# A nanobody against a bacterial AB hydrolase-1 domain-containing protein

Target protein: MTFKYIDRNYRDSVVIIPGWATDYRIFNCLDLDFNYFLPVDFSPFCFKKDLLAELRRNKVKKISLFGWSLGGFVAVEFAGRHPDIINELILVSIRKKYERGEIAAIRKYLKRNKKGYLYKFYKQCFSNREEMQWFRENLLEDYYKKFNLNYLLKTLEYLEKAEINPELLNGIERIKIIHGEHDRIAPMQEAIDIKSVLTHSKFICIKDAGHMPFSKENFNKFL

Starting nanobody, numbered sequentially: QVQLVESGGGLAQAGGSLRLSCAASGRTRFIFMMAWFRQPPGKEREFVAAGSKFGVKTYYADSVKGRFTISRDNAKNTVYLQMNSLKPEDTAVYYCAASTKVDTTKEEEFGYWGQGTQVTVSS

Predicted structure:
Amino acid sequence: MTFKYIDRNYRDSVVIIPGWATDYRIFNCLDLDFNYFLPVDFSPFCFKKDLLAELRRNKVKKISLFGWSLGGFVAVEFAGRHPDIINELILVSIRKKYERGEIAAIRKYLKRNKKGYLYKFYKQCFSNREEMQWFRENLLEDYYKKFNLNYLLKTLEYLEKAEINPELLNGIERIKIIHGEHDRIAPMQEAIDIKSVLTHSKFICIKDAGHMPFSKENFNKFL
Amino acid sequence: QVQLVESGGGLAQAGGSLRLSCAASGRTRFIFMMAWFRQPPGKEREFVAAGSKFGVKTYYADSVKGRFTISRDNAKNTVYLQMNSLKPEDTAVYYCAASTKVDTTKEEEFGYWGQGTQVTVSS
Repeated sequence: MTFKYIDRNYRDSVVIIPGWATDYRIFNCLDLDFNYFLPVDFSPFCFKKDLLAELRRNKVKKISLFGWSLGGFVAVEFAGRHPDIINELILVSIRKKYERGEIAAIRKYLKRNKKGYLYKFYKQCFSNREEMQWFRENLLEDYYKKFNLNYLLKTLEYLEKAEINPELLNGIERIKIIHGEHDRIAPMQEAIDIKSVLTHSKFICIKDAGHMPFSKENFNKFL
Repeated sequence: QVQLVESGGGLAQAGGSLRLSCAASGRTRFIFMMAWFRQPPGKEREFVAAGSKFGVKTYYADSVKGRFTISRDNAKNTVYLQMNSLKPEDTAVYYCAASTKVDTTKEEEFGYWGQGTQVTVSS
């Protein structure tokens, strides 16, 4: 995979890491006070190697991470191994791990009805009807074509093995944990439990939001 | 309600260059694609170039590939068209357009349009 750098005239840069069955286009409405590194053709399996190469190429000494859902596991794994280069870690819609039974049920549903499961998943992400309508009309069909069954099953293998260990983050001073109040994919209590171990982190609950709290129009005011 | 304002049109000699700019304002939250179309004298409007959000993907009509470059400044909600090696055939009214649809180059999928700027290329 490659990264696209977007200069937005800020001092600091952030890597924006997508969730399962999404790519950078889901962040269309996101407006953070950072320059962006966007992973193009994102893979959780290649992320660390490819990001390190990108940072070296651009002589980047410090970077922030914005990890959403699956991207949260990826962000924590990277940050835990490279705490000295992390400016801020922003974790969105995270949980400690997915249970094996949950992943097995998802795998079974995908094999039976890929589009049906994907639609259910995306519906649970959006916080409001206008954002979901934009997605349905403008991006959903491209995601159906882009994310074939083999890709989806392979990335579920990543989730099945992924776990957030808060002890890996002790070397990182600036951590934000952001969660939607009504997240039906990552229960908010699991993020609260992670916050209870990371006492120096800032926990932010987004009211009336689902699995994608950054889809809310005024999201940036919480950062 | 999105407003698009073009600038940078004018007269050029064959082989010369021009740079067009288009600034977007208003309710730009859902805009993904920004594009340039052109209408040559006596002809139908045709696609020239398009850029996706953040400039990750770009699209060009065959007639302009290698000569024209589209770029975006997302902080300013502005798209640019650098036109090099201009030909008399590039004479047209150039229109900036915007769409909420990802990765489209189809004119009918662009819902917002500028007033147009004249580009004239003399031999």

All structures and outcomes here are computed by a model, and none has been tested experimentally.

## CDR1 and its neighbouring loops

The first candidate changes the binder from F to L at position 30 and G to Y at position 55. F30, in CDR1, rests against target C29, E130, E131 and W134, while G55, in CDR2, grazes target K4. The pair is predicted to impair binding. L30 reaches only W134, Y55 gains nothing, and binder T100 loses its hydrogen bond to target N138. Leucine probably cannot cover the surface that the ring spans.

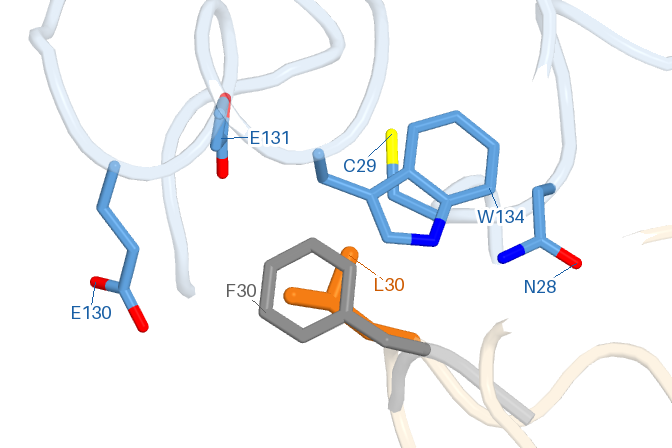
F to L at position 30, with the old side chain gray, the new one orange, and target residues including C29, E131 and W134 blue. These views use one predicted model apiece and draw its polar contacts as dashes; only those that persist from model to model count as bonds in the text.

Next come R to K at position 29 and F to N at position 30. Binder R29, beside the ring just described, touches target C29 and E217, forms a salt bridge with E131 and hydrogen-bonds to the S215 backbone. By the model, this candidate is less likely to bind. K29 keeps C29 and bonds to target N28 through its backbone, but the salt bridge disappears, and N30 touches only W134. Positive charge alone may not replace arginine's reach.

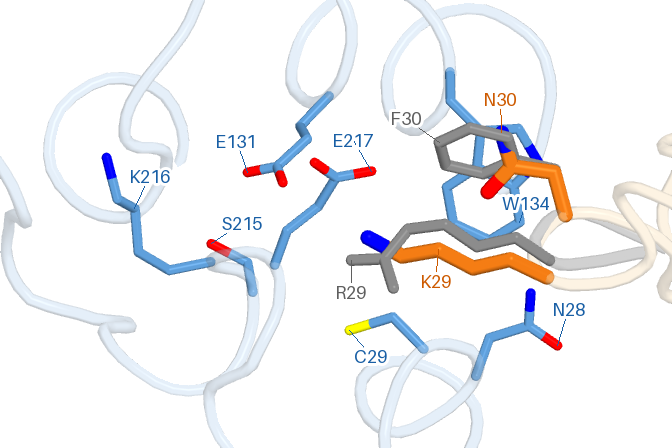
R to K at position 29 and F to N at position 30, near target C29, E131, W134 and E217.

Another candidate pairs S to F at position 52 with V to Y at position 102. S52 brushes target Y24, and V102, in CDR3, lies against target N138 and L139. Predicted binding is greatly impaired, and the starting design remains the running best. The model cannot place this nanobody reliably; the added rings may crowd the interface.

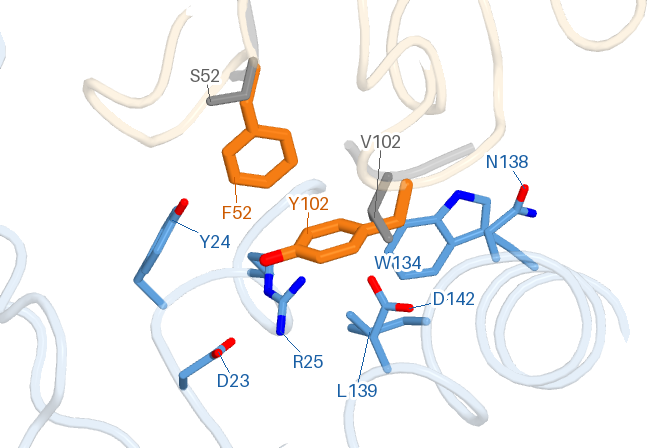
S to F at position 52 and V to Y at position 102, overlaid on the earlier pose near target Y24, N138 and L139.

## CDR3 beside target W134

T to Y at position 100 replaces a residue that hydrogen-bonds to target N138 and, through its backbone, to W134. The substitution is predicted to improve binding and enters the running best. Y100 gives up the N138 bond, keeps the backbone bond and lays its ring against W134, while the backbone of binder F30 gains a bond to target N28. Aromatic packing probably outweighs the lost polar contact.

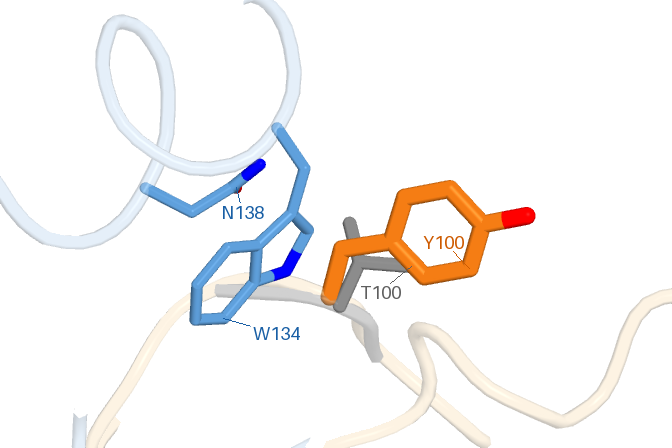
T to Y at position 100, beside target W134 and N138.

## CDR1 around target N28 and C29

The next candidate combines R to N at position 29 with K to Y at position 53. R29 pairs with target E131, and K53 hydrogen-bonds to the backbone of target N28. The model finds binding far less likely. No dependable pose emerges, though removing two positive charges may be costly against this glutamate-rich site.

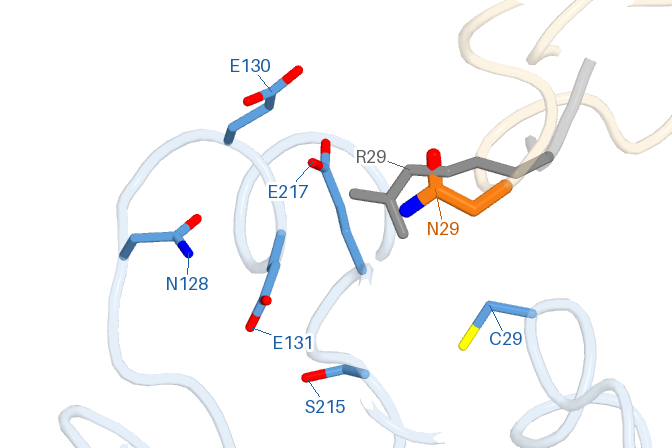
R to N at position 29, near target C29, E131 and E217.

R to D at position 29 reverses the charge facing target E131, and accompanies I to K at position 31, where isoleucine only skims target N28. Together they are predicted to impair binding severely. The placement is uncertain, but aspartate would plausibly be repelled by target E131 and E217.

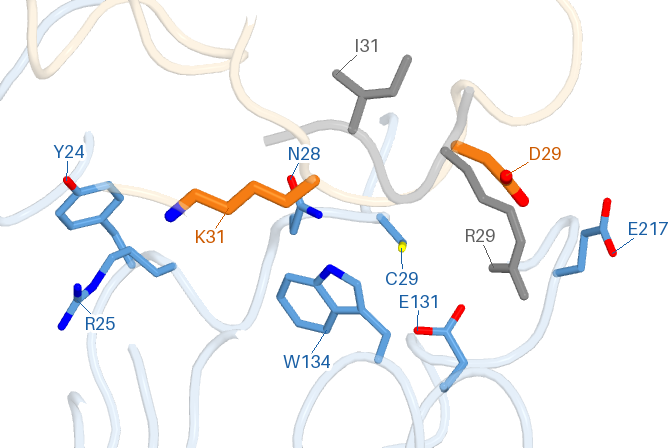
R to D at position 29 and I to K at position 31, overlaid on the earlier pose near target N28, E131 and E217.

I to N at position 31 alters that lightly touching isoleucine alone. This candidate is much less likely to bind, by the model, and has no reliable pose. Target contacts do not explain the loss; perhaps I31 supports the shape of CDR1.

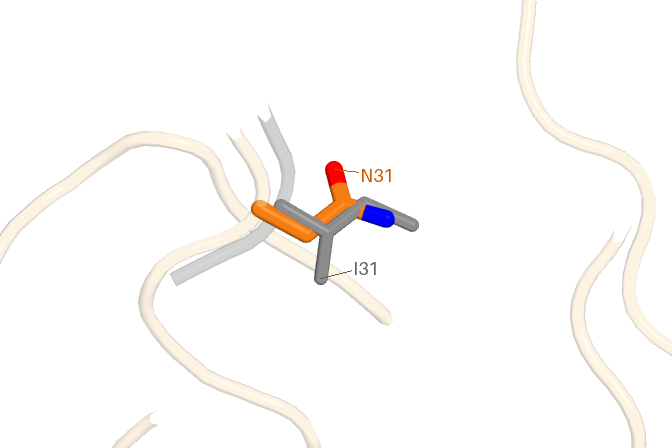
I to N at position 31, with no target residue near enough to draw.

Now consider R to P at position 29 with V to G at position 102. In the running best, R29 meets target C29, E131 and E217, and V102 touches target L139 and D142. A large impairment of binding is predicted. The model settles on no clear arrangement. Both substitutions remove contacting side chains and change backbone flexibility, so either could be responsible.

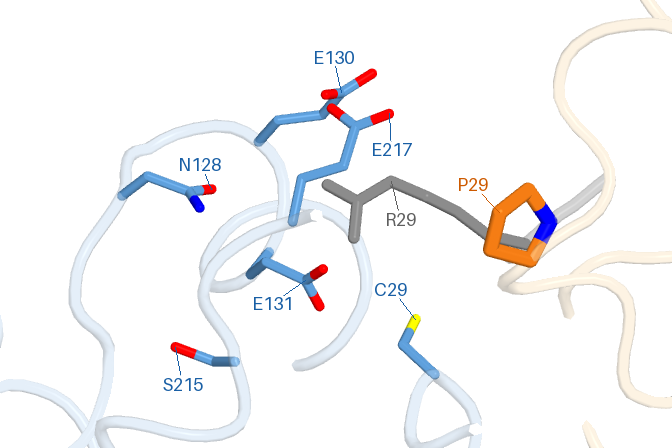
R to P at position 29, overlaid on the earlier pose near target C29, E131 and E217.

## CDR2 and CDR3 around target Y24 and R25

S to D at position 52 and T to I at position 105 change two residues with no consistent target contact. The candidate is more likely to bind, by the model, and both substitutions carry forward. D52 hydrogen-bonds to target Y24, and binder V102 gains a backbone bond with target N138. I105 still makes no lasting contact. A carboxylate is a good acceptor for a tyrosine hydroxyl, which may explain the gain, although this pair does not isolate it.

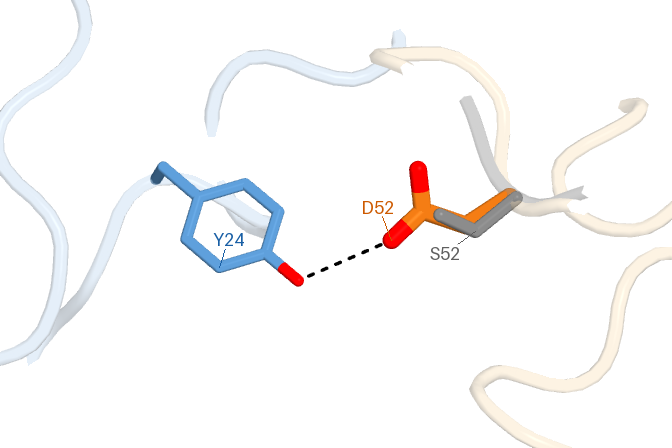
S to D at position 52, beside target Y24.

V to T at position 102 comes with E to P at position 107. V102 now sits among target R25, N138, L139 and D142, whereas E107 has no regular target partner. The model predicts improved binding, making this the running best. T102 hydrogen-bonds to target R25 and D142 and nestles against R25, W134 and L139, while P107 adds no contact.

Nearby, binder K53 gains a bond to target N28 and binder K101 switches from target N138 to E137. Binder F30 loses its bond to N28, and binder D103 its salt bridge with R25. Threonine probably suits these charged neighbours by adding a hydroxyl to valine's shape, though proline may also contribute.

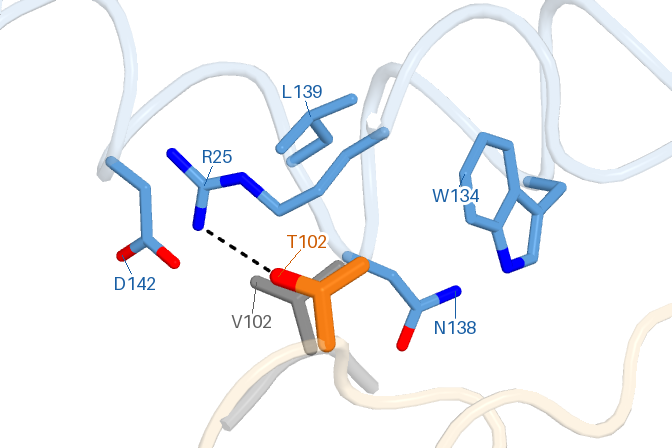
V to T at position 102, among target R25, W134, L139 and D142.

The following candidate makes F to V at position 30, on the target patch from C29 to W134, and D to H at position 52, the partner of target Y24. Its predicted likelihood of binding falls sharply. No trustworthy pose results, but reduced packing and loss of the carboxylate are both plausible causes.

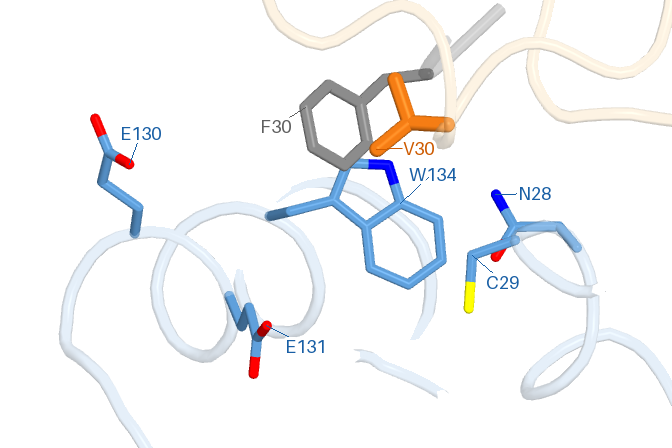
F to V at position 30, near target C29, E130, E131 and W134.

T to I at position 102 replaces the residue bonded to target R25 and D142. This is predicted to impair binding greatly. I102 merely touches L139 and D142, binder K53 and K101 lose their new bonds, and binder D103 sits close to the like-charged D142. The site appears to favor a small polar side chain over extra hydrophobic bulk.

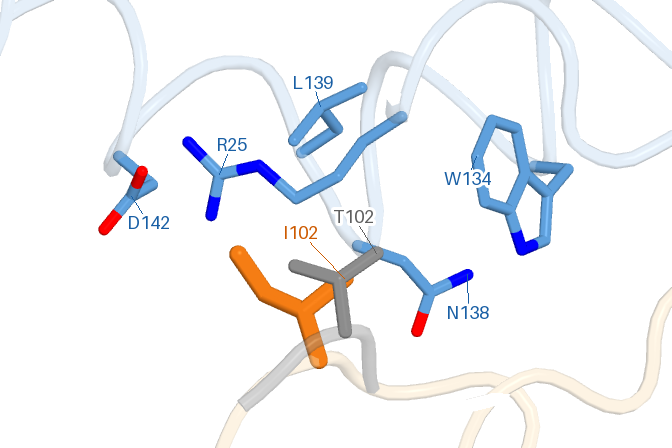
T to I at position 102, among target R25, L139 and D142.

D to S at position 52 returns the partner of target Y24 to its original identity. By the model, binding becomes far less likely. Serine makes no stable contact, probably because it is too short. Since I105 is still present, this comparison isolates the value of D52.

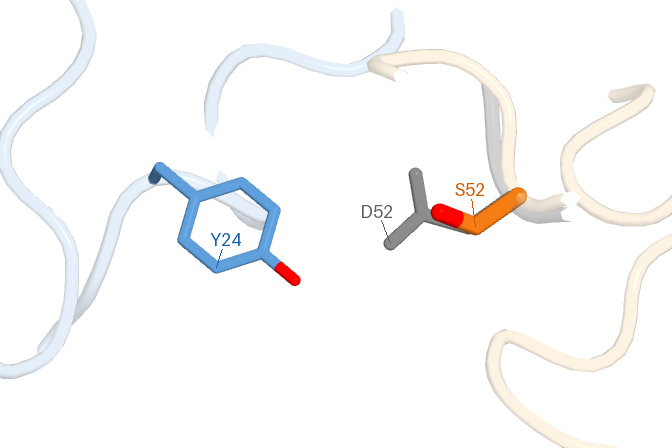
D to S at position 52, beside target Y24.

## The binder's aromatic positions

F to W at position 32 enlarges a ring that lies against target R25 and N28. The substitution is predicted to impair binding. W32 additionally reaches target Y24 and W134, but binder F54 loses contact with target F27 and N28, and binder T102 loses its bond to D142. The larger ring seems to gain contacts at its neighbours' expense.

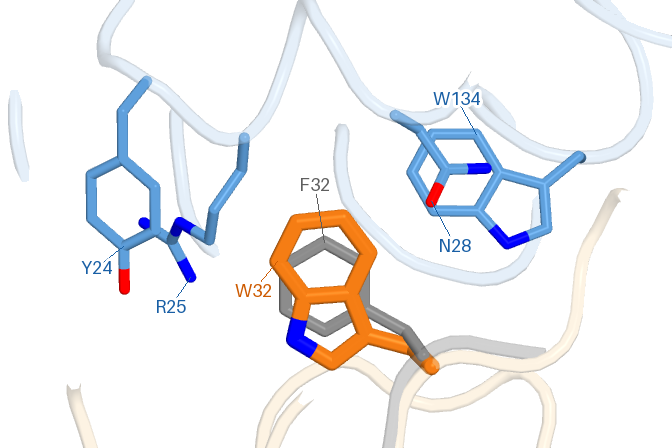
F to W at position 32, among target Y24, R25, N28 and W134.

F to P at position 32 and Y to W at position 100 change the rings facing target R25 and W134, respectively. The model rates this candidate much less likely to bind. Its position on the target is unresolved; proline may distort CDR1, or tryptophan may fit poorly.

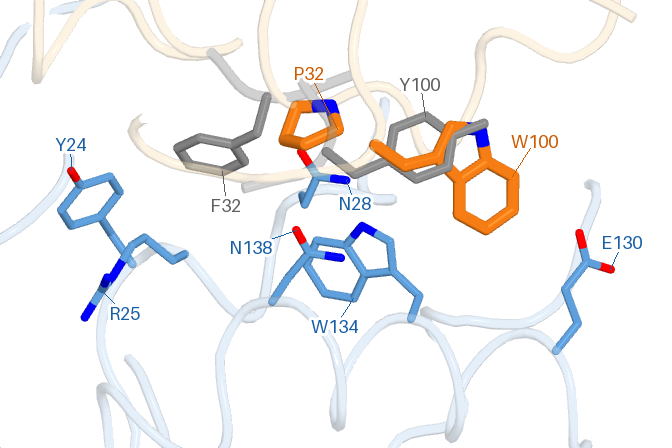
F to P at position 32 and Y to W at position 100, near target R25, N28 and W134.

F to N at position 30 is next paired with G to W at position 55. F30 covers target C29, E130, E131 and W134, and the G55 backbone bonds to target K4. Binding is predicted to be strongly impaired. W55 keeps that bond, and N30 makes a backbone bond to target N28 but packs only against W134. Binder D103 regains its salt bridge with R25 while nearing D142, and binder R29, Y100 and T102 lose polar links to target E131, W134 and R25, respectively. Removing the phenyl ring may unsettle both CDR1 and CDR3.

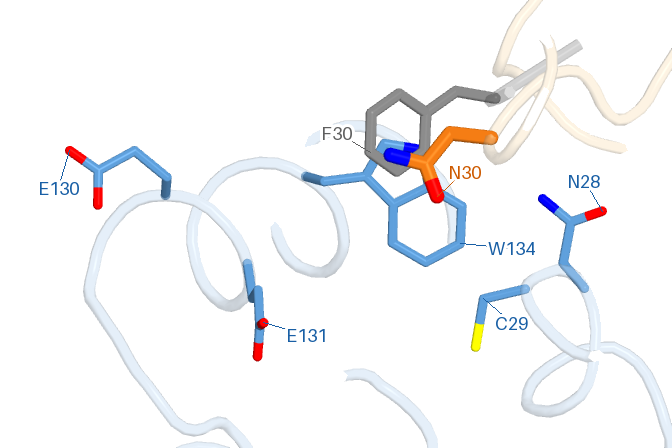
F to N at position 30, near target N28, C29, E131 and W134.

F to I at position 30 replaces the same ring, alongside F to A at position 54. F54 contacts target I6, Y24, F27, N28, Y36 and L38. This candidate is far less likely to bind, according to the model. It has no convincing pose, and alanine would presumably leave that largely hydrophobic patch uncovered.

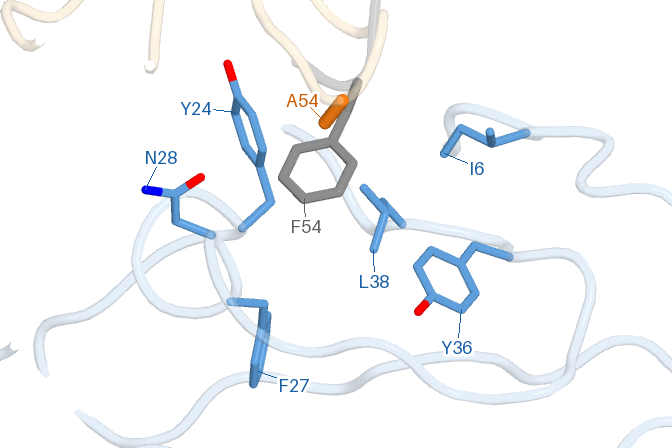
F to A at position 54, overlaid on the earlier pose near target I6, Y24, F27, Y36 and L38.

## The whole interface

The best design carries D52, Y100, T102, I105 and P107, and is predicted to be far more likely to bind than the starting nanobody.

Final sequence: QVQLVESGGGLAQAGGSLRLSCAASGRTRFIFMMAWFRQPPGKEREFVAAGDKFGVKTYYADSVKGRFTISRDNAKNTVYLQMNSLKPEDTAVYYCAASYKTDTIKPEEFGYWGQGTQVTVSS

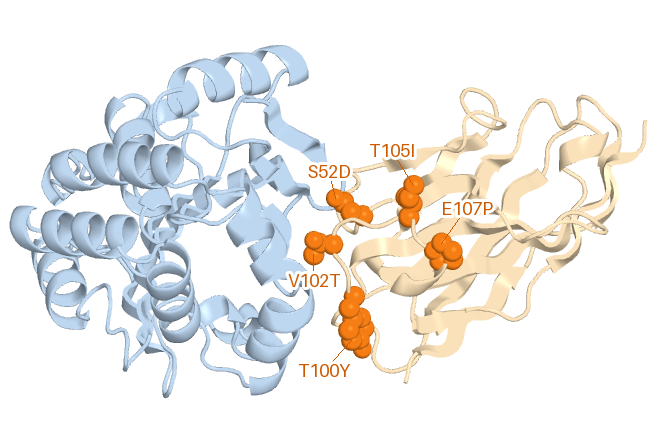
The final complex, with the target pale blue, the binder pale orange and the substituted side chains as orange spheres.

The predictions favor an aromatic core on the binder: F30 and Y100 against target W134, F32 against target R25 and N28, and F54 on the hydrophobic patch around target Y36. Around it, they favor matched polar groups: R29 for target E131, an aspartate at 52 for target Y24, K53 for target N28, and a small hydroxyl-bearing side chain at 102 for target R25 and D142. The evidence for positions 29, 30, 53 and 54 comes only from paired substitutions, and I105 and P107 have no demonstrated role of their own.

The predictions argue against enlarging F32, putting hydrophobic bulk at 102, removing the carboxylate at 52, or replacing R29 or F30. They also favor keeping I31 hydrophobic, even though it scarcely meets the target.